Antibody recognition of a bacterial Appr-1-p processing domain

The target was an Appr-1-p processing domain-containing protein from bacteria, a member of the macrodomain family, which is best known for binding ADP-ribose and related molecules. The binder was an antibody Fv, a heavy and a light variable domain, written here as H: and L:. Residues are numbered sequentially along each chain shown, so the numbers do not follow an antibody scheme. The structures and every effect on binding came from computer prediction, and nothing was measured.

Target sequence: MTTGGLLSARYVIHTVGPVWRGGEKGEPDILGSCYRNCLRLAAEKGLQSIAFPSIGTGAYGYPVEEAAPVALSAVATFLRKEKKAPGLVRFVLFNVETLRAYHEAIEVL

Starting binder: VH: EVQLQQSGAELVRAGSSVKMSCKASGYTFTNDYMNWVKQRPGQGLEWIGYIDADDGETKYNEKFKGKTTLTVDKSSSTAYMQLRSLTSEDSAVYFCAREYKYTVYKRFLYWGQGTTLTVSS VL: DISMTQGTSSLSARLGDRVTISCRASQDIRRLLNWYQQKPDGTVSLLIYYTSRLRSGVPSRFSGSGSGTDYSLTISTLEQEDIATYFCQQSRNLPWTFGGGTKLEIK

Predicted starting complex, target first:
Amino acid sequence: MTTGGLLSARYVIHTVGPVWRGGEKGEPDILGSCYRNCLRLAAEKGLQSIAFPSIGTGAYGYPVEEAAPVALSAVATFLRKEKKAPGLVRFVLFNVETLRAYHEAIEVL
Amino acid sequence: EVQLQQSGAELVRAGSSVKMSCKASGYTFTNDYMNWVKQRPGQGLEWIGYIDADDGETKYNEKFKGKTTLTVDKSSSTAYMQLRSLTSEDSAVYFCAREYKYTVYKRFLYWGQGTTLTVSS
Amino acid sequence: DISMTQGTSSLSARLGDRVTISCRASQDIRRLLNWYQQKPDGTVSLLIYYTSRLRSGVPSRFSGSGSGTDYSLTISTLEQEDIATYFCQQSRNLPWTFGGGTKLEIK
């Protein structure tokens, strides 16, 4: 975790998602741990909010339809079990395909 | 490679208890709900419950509360199901099935081979 | 509890036939429906989750569709290895529930 510098955020957390290789080589576990580790750091720093991109769905090839349910579940599970979790978690999604995948998954979360 | 190896067939007397096992390998055991499913001929598949392999939290189908106890041993990556007060209605094949807990689209991705339980009078 | 109904318990078809197996839920399950295959030796495997998403390694002749309460599994060209019993299962609400199964046989 580094400071945000000129960003409106206090900190920037650096993480690397998995390379997609079909989904049965541990990719969901690795992706889920990326979200959980970021949330753990935010809770340890006492941060009240955190924002995420869709980790791994760019150049690493994680299909958005597979990533969205993992991301949302990891966040929801963390928020349910961790009392010091941030009060606001935001996903900042840059295209319609990704937005649709997250909307579909959240509807049934 | 993910594998779920279940304990062998059991022949037991009515009124007794049995404990069967499901040993997991090839993945991080604590990232799962381990589910148990009963199959009797003619009645299809019934979900019994699951256990969170990390913290031991359980959820049971109401039909099986009081009949079953689910436990895990994290050091051996093994889940257990105990059935008590056995009757002939408990004669069935019992499956363990892995559910990855960090997804919205829940499913039983990997299944054990099943354990056959026969309850004699 | 959400009940799942497979209207056909047994189905005979010829090799190469298109086969469709139906599944109905007692209430809207928001496409949270999975299909499992149980081979004659008793082994069970996931075929399809979330209505239409094939598990990795499942042949493309399998497909799933549906919404609301009505769902189906289709095998476009039946092969010998597809002889099995097929179960639908809802994952909308606990307790998880299964259809009664459809046993597929070669005519």
């Amino acid at each position: 975790m580094t400071t945000g510098g000129l960003l409106s955020a206090r900190y920037v957390i650096h993480t690397v998602g998995p390379v997609w290789r079909g989904g049965e080589k541990g990719e969901p576990d690795i992706l889920g741990s990326c979200y959980r580790n970021c949330l753990r750091l935010a809770a340890e720093k006492g941060l009240q909010s955190i924002a995420f991109p869709s980790i791994g769905t760019g150049a690493y090839g994680y299909p958005v339809e597979e990533a969205a349910p993992v991301a949302l579940s990891a966040v929801a599970t963390f928020l349910r079990k961790e009392k010091k979790a941030p009060g606001l978690v935001r996903f900042v999604l840059f295209n319609v395909e990704t937005l649709r995948a997250y909307h579909e998954a959240i509807e049934v979360l | 490679e993910v594998q779920l190896q279940q304990s062998g067939a059991e022949l037991v007397r009515a009124g007794s208890s049995v404990k069967m096992s499901c040993k997991a390998s090839g993945y991080t055991f604590t990232n799962d709900y381990m589910n148990w499913v009963k199959q009797r001929p003619g009645q299809g598949l019934e979900w019994i419950g699951y256990i969170d392999a990390d913290d031991g939290e359980t959820k049971y189908n109401e039909k099986f509360k009081g009949k079953t106890t689910l436990t895990v041993d994290k050091s051996s990556s093994t889940a257990y199901m105990q059935l008590r007060s056995l009757t002939s209605e408990d004669s069935a094949v019992y499956f363990c099935a892995r559910e990855y807990k960090y997804t919205v689209y829940k499913r039983f991705l990997y299944w054990g081979q099943g354990t056959t339980l026969t309850v004699s009078s | 509890d959400i009940s799942m109904t497979q209207g056909t318990s047994s189905l005979s078809a010829r090799l190469g036939d298109r086969v469709t197996i139906s599944c109905r839920a007692s209430q809207d399950i928001r496409r949270l429906l999975n299909w499992y295959q149980q081979k004659p030796d008793g082994t069970v495997s996931l075929l399809i989750y979330y209505t239409s998403r094939l598990r990795s390694g499942v042949p493309s002749r399998f497909s799933g569709s549906g919404s609301g309460t009505d769902y189906s599994l289709t095998i476009s060209t039946l092969e010998q290895e597809d002889i099995a019993t097929y179960f639908c299962q809802q994952s909308r609400n606990l307790p998880w529930t299964f259809g009664g199964g459809t046993k597929l046989e070669i005519k």

The site lay mostly on helices, with a loop at Gly22 to Glu24 and the chain end at Leu109. It was rich in acid: Glu24, Asp29, Glu65, Glu66, Glu104, Glu105 and Glu107. Between these lay a smoother patch made of Pro69, Val70, Ala74, Val108 and Leu109, and a few basic residues, Arg36, Arg80 and Lys81.

In the starting model, the long third heavy-chain loop (CDR-H3) covered the smooth patch. H:Tyr102 lay on target Arg36, H:Val104 on Pro69, Val108 and Leu109, and H:Tyr105 on Pro69 and Ala105. H:Tyr100 hydrogen-bonded to the backbone of Pro28 and Asp29. The light chain faced the acids: L:Arg30 paired with Glu107, L:Arg55 with Glu24, and L:Arg53 bonded to the backbone of Glu65. Each round below changed two or three residues of the working design, which was replaced only when a variant was predicted to be better.

My guess is that the first round's swaps, H:T28K in CDR-H1, H:D55W in CDR-H2 and H:K101S in CDR-H3, left binding unchanged, as the prediction put them level with the start. The working design stayed as it was. All three positions sat at the margin. H:Thr28 had brushed Asp29, and its lysine found no steady partner; H:Trp55 only grazed Lys81; residue 101 merely touched Ser73 before and after. Such slight contacts probably had little to lose or gain.

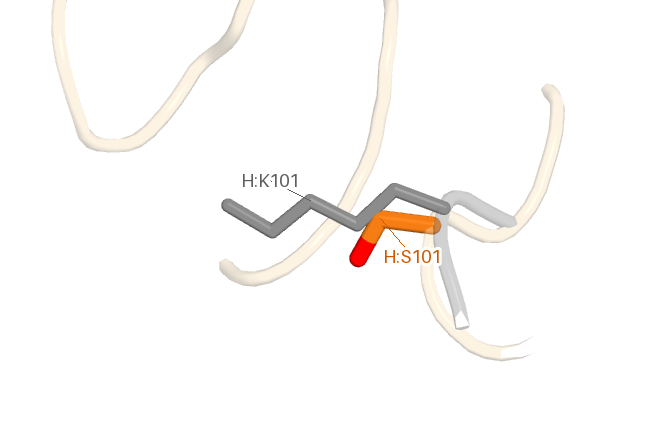
Close-up of H:K101S, with the old side chain in gray and the new one in orange; no target residue, which would be blue, is close enough to be drawn. Only one of the repeated predictions is pictured each time, with dashes for its possible hydrogen bonds; the text counts only contacts that most of the models share.

Note on H:Y102Q, H:Y110T and L:Y49F: predicted binding stayed put, and the working design was kept. H:Gln102 traded the tyrosine's packing on Arg36 for light touches on Arg36, Val70, Ser73 and Ala74. H:Thr110 lost a hydrogen bond to Glu24, and L:Phe49, lacking the hydroxyl, lost one to Glu66. H:Tyr100 also shifted its bond from the backbone of Pro28 to that of Gly23. The losses alone would suggest a weaker binder, so the contacts do not explain the tie.

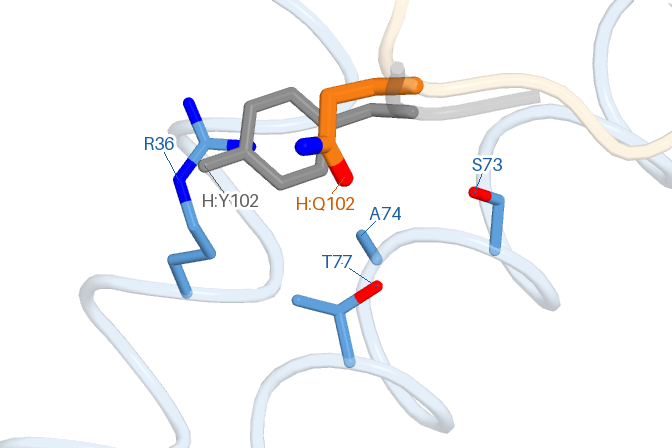
Close-up of H:Y102Q near target residues Arg36, Ser73, Ala74 and Thr77.

Following H:Y100R, H:Y102R and L:R53W, this binder was predicted to bind the target far more weakly, and the set was dropped. The model found no pose it could trust, so there were no new contacts to read. The swaps replaced two CDR-H3 tyrosines, one on Pro28 and Asp29 and one on Arg36, and the light-chain arginine bonded to Glu65. One plausible problem was H:Arg102, which would have put a positive charge beside target Arg36, but the set does not single it out.

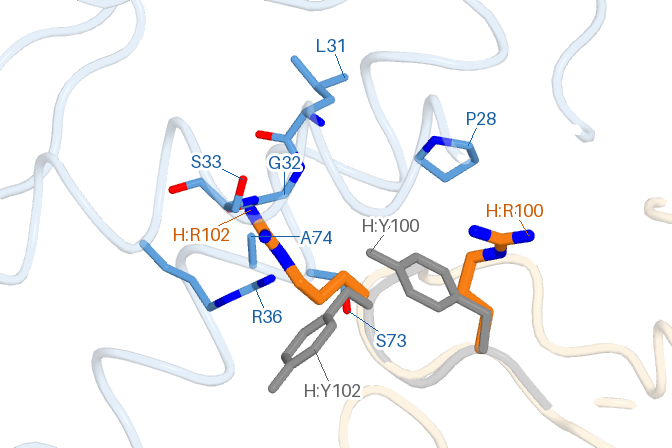
Close-up of H:Y100R and H:Y102R, laid onto the earlier design's pose, near target residues Pro28, Leu31, Gly32, Ser33, Arg36, Ser73 and Ala74.

H:Y105L and L:R55M weakened predicted binding to the target, and the working design stood. H:Leu105 still rested on Pro69 but no longer on Ala105, while L:Met55 gave up the salt bridge with Glu24 for a faint touch. H:Tyr110 lost its bond to Glu24 as well. An uncharged methionine cannot replace an arginine's attraction to an acid, which may be part of the reason, though L:Arg53 gained a salt bridge with Glu66.

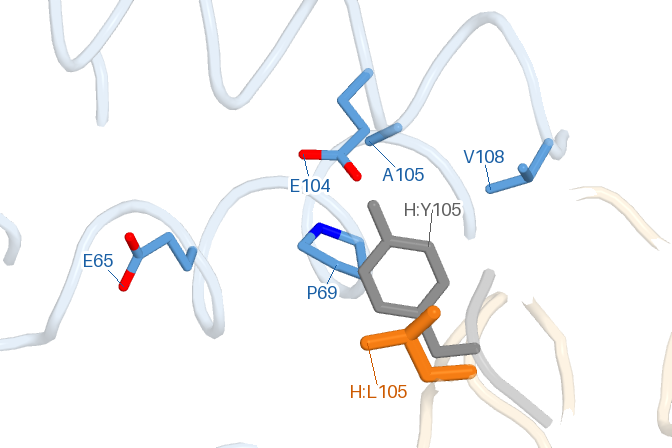
Close-up of H:Y105L near target residues Glu65, Pro69, Glu104, Ala105 and Val108.

Predicted affinity following H:D52E, L:L32I and L:R53D turned out far lower, and none of the three was carried forward. No reliable pose emerged. H:Asp52 had held no steady contact, and L:Leu32 had rested on Val108, which isoleucine, also greasy, might have been expected to suit. L:R53D was the harshest change on paper, since it set an acid among Glu65, Glu66 and Glu104, where repulsion is likely.

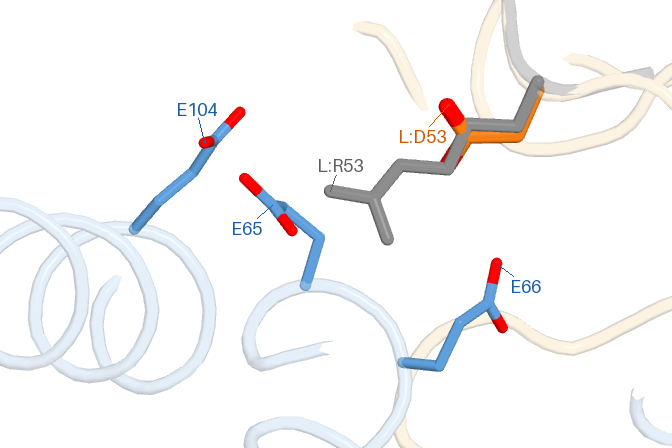
Close-up of L:R53D near target residues Glu65, Glu66 and Glu104.

In silico, H:N31L, H:Y102W and H:V104A raised the expected affinity for the target, and the trio became the working design. H:Leu31 exchanged a hydrogen bond to Asp29 for packing against it. H:Trp102 kept Arg36 and reached Ala74 and Thr77 too. H:Ala104 lost Val108 and Leu109 but kept Pro69, including the backbone-to-backbone hydrogen bond. The larger aromatic surface of tryptophan probably helped, although the three swaps were not tested apart.

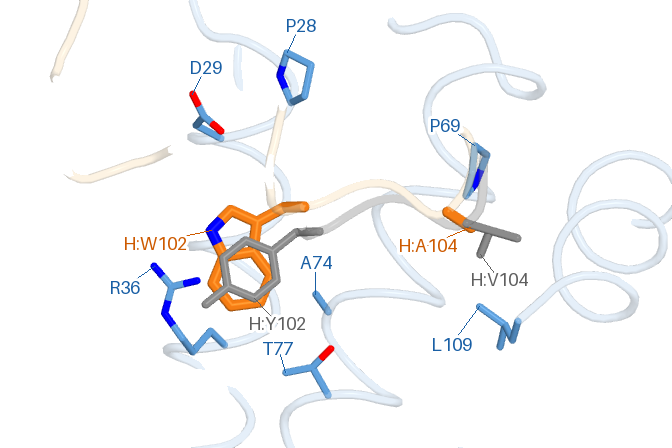
Close-up of H:V104A and H:Y102W near target residues Pro28, Asp29, Arg36, Pro69, Ala74, Thr77 and Leu109.

My guess is that H:Y100R and H:T103N together strengthened binding, as the prediction favored them, and both were kept. H:Arg100 stayed against Pro28 and formed a salt bridge with Asp29, a sensible match of opposite charges. At residue 103 the backbone, not the new side chain, bonded to Ser73. Elsewhere, H:Asp52, H:Asp55 and H:Glu57 in CDR-H2 all now paired with Lys81, while L:Arg31 lost a salt bridge with Glu104. H:Y100R had also been part of an earlier set that failed, so its neighbors mattered.

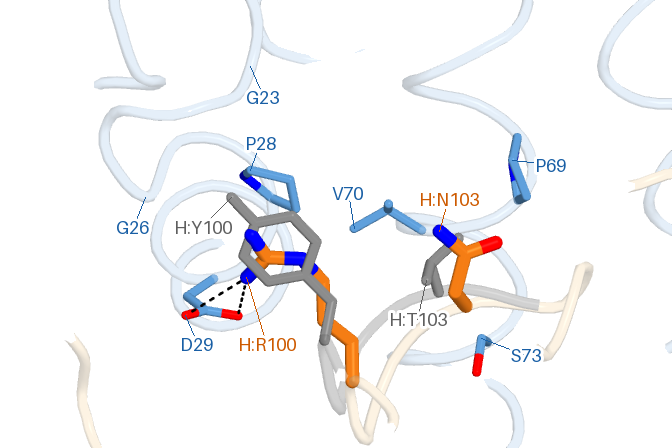
Close-up of H:Y100R and H:T103N near target residues Gly23, Gly26, Pro28, Asp29, Pro69, Val70 and Ser73.

Note on H:E57M and H:R107F: predicted binding went down, and by a wide margin, so the working design was unchanged. H:Met57 could not keep the salt bridge with Lys81, and the pairings from H:Asp52 and H:Asp55 vanished with it. H:Arg107, in CDR-H3, had only brushed Glu66, and its phenylalanine touched nothing steadily. Losing the acidic cluster's hold on Lys81 is a likely cause, but H:R107F cannot be cleared.

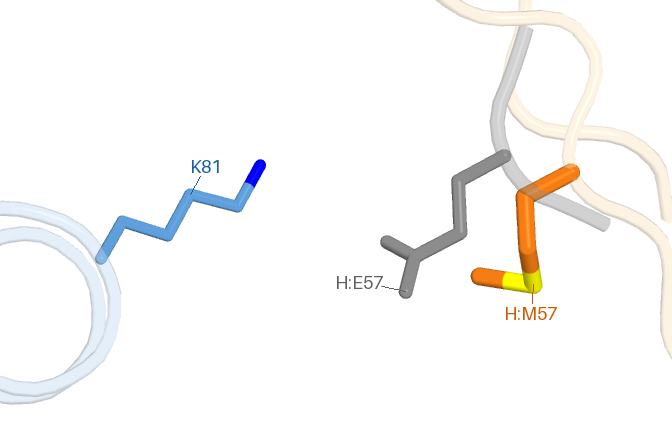
Close-up of H:E57M near target residue Lys81.

Following H:R100D, L:R30E and L:R53S, this binder was predicted to bind the target more weakly, and the set was set aside. H:Asp100 lost both Pro28 and the salt bridge with Asp29. L:Glu30 kept only a graze on Glu107 and Val108, and L:Ser53 gave up its bond to Glu65's backbone and a salt bridge with Glu104. Two of the swaps placed acids opposite acids, which probably cost attraction; L:Arg31 regained Glu104, evidently without making up the loss.

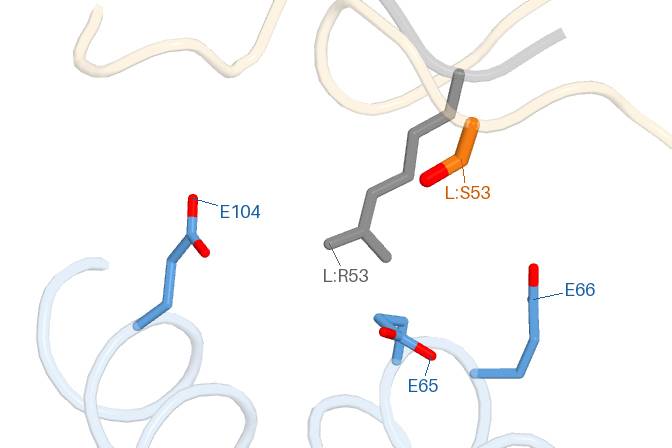
Close-up of L:R53S near target residues Glu65, Glu66 and Glu104.

H:D55T, H:W102I and L:Y50T weakened predicted binding to the target severely, and the working design remained. The model offered no dependable pose. At stake were H:Asp55's salt bridge with Lys81, L:Tyr50's hydrogen bond to and packing on Glu104, and the broad cover H:Trp102 gave from Gly32 to Thr77. Isoleucine is smaller than tryptophan and not aromatic, so it probably could not fill that role, but the blame may be shared.

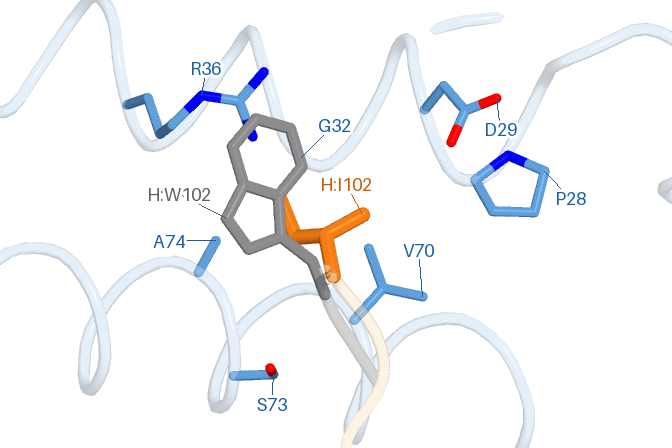
Close-up of H:W102I near target residues Pro28, Asp29, Gly32, Arg36, Val70, Ser73 and Ala74.

Predicted affinity following H:W102Y, H:N103T and H:A104V turned out far lower, so these returns to the starting residues were rejected. H:Tyr102 held only Arg36 and Thr77. H:Thr103 kept the backbone bond to Ser73. H:Val104 touched more of the target, adding Ala105, Val108 and Leu109, yet lost its backbone bond with Pro69, and H:Arg98 lost its salt bridge with Asp29. The smaller ring at 102 may have covered the patch less well; added contact at 104 did not rescue the set.

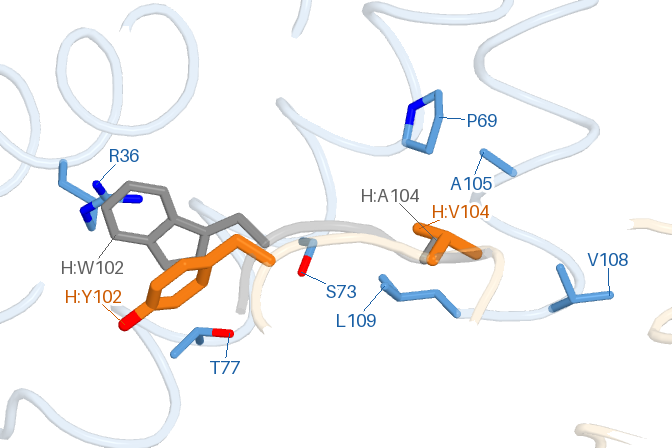
Close-up of H:W102Y and H:A104V near target residues Arg36, Pro69, Ser73, Thr77, Ala105, Val108 and Leu109.

In silico, H:R100H, L:Y49F and L:Y50F lowered the expected affinity for the target, and the working design held. H:His100 stayed on Pro28 but met Asp29 with a hydrogen bond instead of a salt bridge. L:Phe49 lost its bond to Glu66, and L:Phe50 kept its packing on Glu104 without the hydrogen bond. The shared theme was weaker polar pairing with acids, a reasonable though unproven cause.

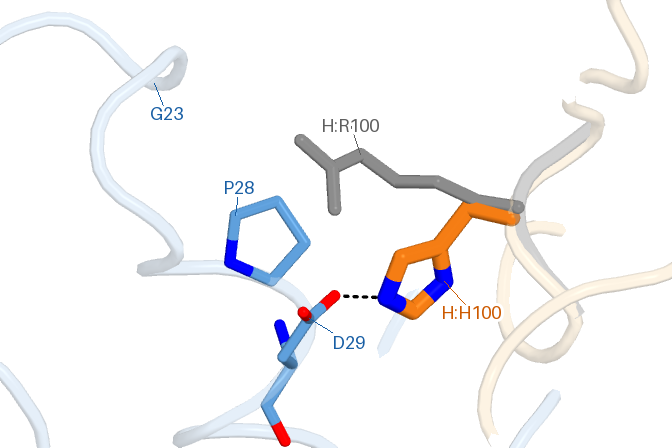
Close-up of H:R100H near target residues Gly23, Pro28 and Asp29.

My guess is that H:Y105D, H:Y110F and L:R53I weakened binding badly, since the predicted drop was large, and nothing was carried forward. Again no trustworthy pose appeared. H:Tyr105 had lain over Pro69, Ala105 and Val108 and bonded to Ala105's backbone; H:Tyr110 had bonded to Glu24; L:Arg53 had served Glu65 and Glu104. A charged aspartate suits a greasy patch poorly, and isoleucine cannot pair with acids, so more than one swap may have done harm.

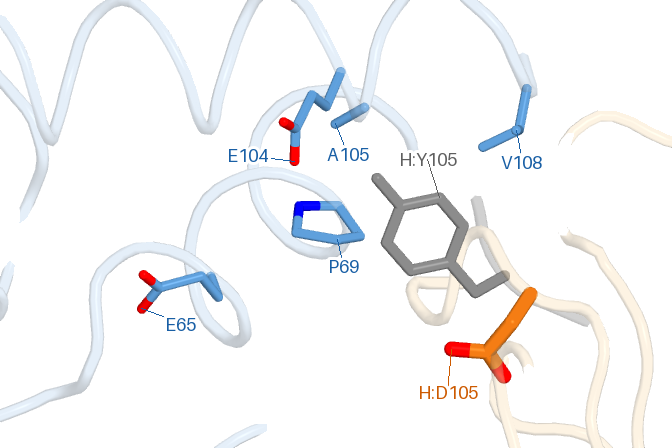
Close-up of H:Y105D near target residues Glu65, Pro69, Glu104, Ala105 and Val108.

Note on H:E99M, H:K101L and L:R55K: predicted binding went up, and all three entered the working design. The contacts hardly explain it. H:Met99 and L:Lys55 held no steady target contact, as was true of the residues they replaced, and H:Leu101 only brushed Ser73 and Thr77. The benefit, if real, may have come from within the binder.

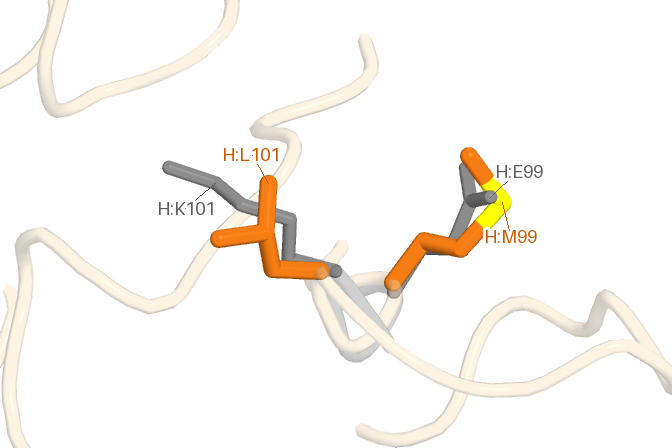
Close-up of H:K101L and H:E99M, with no target residue close enough to be drawn.

Following H:R107H, H:L109D and L:R30K, this binder was predicted to bind the target far more weakly, and the set was refused. Neither H:His107 nor H:Asp109 met the target steadily, and L:Lys30 swapped a salt bridge with Glu107 for a touch on Val108. Larger losses came elsewhere: H:Arg98 let go of Asp29, H:Trp102 of Thr77, and H:Ala104 of its backbone bond with Pro69. The CDR-H3 loop had perhaps been disturbed.

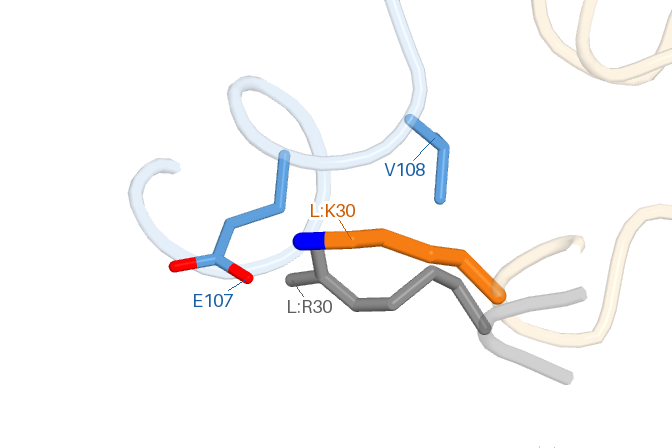
Close-up of L:R30K near target residues Glu107 and Val108.

H:R107H, L:R30K and L:W96F strengthened predicted binding to the target, and the set was adopted. L:Lys30 again gave up Glu107 for a light touch on Val108, and neither H:His107 nor L:Phe96, in CDR-L3, had a steady contact. H:Tyr105 gained a hydrogen bond to Ala105's backbone. Two swaps were shared with the previous round, so suspicion there falls on H:L109D, unless L:W96F compensated for the others.

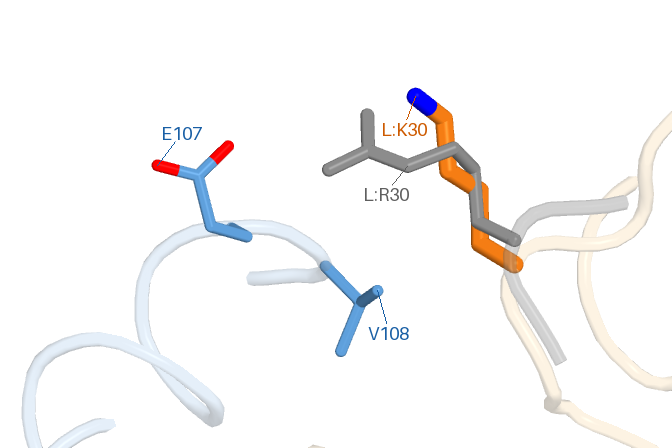
Close-up of L:R30K, made alongside H:R107H and L:W96F, near target residues Glu107 and Val108.

Predicted affinity following H:L101E, L:L32Y and L:Y50L turned out far lower, and the working design was retained. No firm pose was found. H:Leu101 had only brushed the target, whereas L:Leu32 rested on Val108 and L:Tyr50 both packed on and bonded to Glu104. Leucine cannot make that hydrogen bond, which may have contributed, but the three effects cannot be separated.

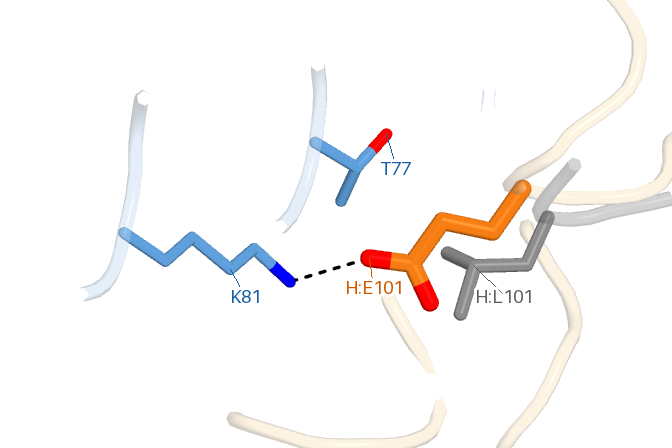
Close-up of H:L101E near target residues Thr77 and Lys81.

The best design overall was therefore the one carrying H:R107H, L:R30K and L:W96F on top of the earlier accepted swaps. It was predicted to bind far better than the start, with a confident modelled interface.

Final binder: VH: EVQLQQSGAELVRAGSSVKMSCKASGYTFTLDYMNWVKQRPGQGLEWIGYIDADDGETKYNEKFKGKTTLTVDKSSSTAYMQLRSLTSEDSAVYFCARMRLWNAYKHFLYWGQGTTLTVSS VL: DISMTQGTSSLSARLGDRVTISCRASQDIKRLLNWYQQKPDGTVSLLIYYTSRLKSGVPSRFSGSGSGTDYSLTISTLEQEDIATYFCQQSRNLPFTFGGGTKLEIK

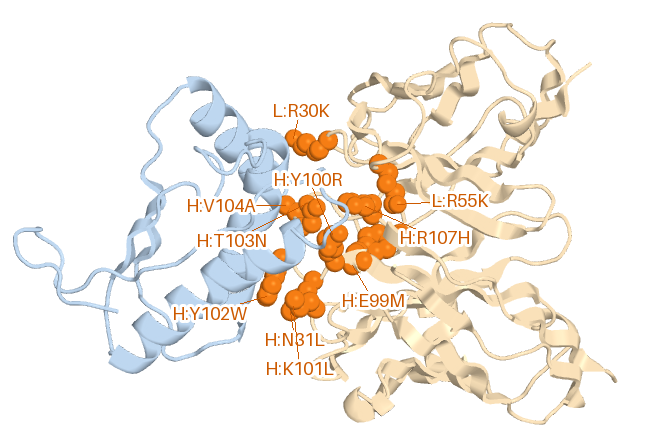
The whole final complex, with the target in pale blue, the binder in pale orange, and the side chains that differ from the start as orange spheres.

What this target seems to want is a broad aromatic center ringed by matched charges. The predictions favor tryptophan at H:102, over Arg36, Ala74 and Thr77, and tyrosine at H:105, over Pro69, Ala105 and Val108. They favor a small alanine at H:104, which keeps the backbone bond to Pro69. Arginine at H:100 suits Asp29 once the surrounding loop allows it, and the sets with aspartate or histidine there fared worse. Acids at H:52, H:55 and H:57 suit the basic Lys81 and Arg80.

On the light chain, arginine at L:53 faces Glu65 and Glu66, and every set that replaced it was predicted to be worse. Tyrosine at L:50, for Glu104, and leucine at L:32, on Val108, showed the same pattern. L:30 and L:55 tolerated lysine. The predictions advise against acids facing the target's glutamates, against charge on the smooth patch, and against aspartate at H:109. Most swaps were tried in company, so these are leanings, not proofs.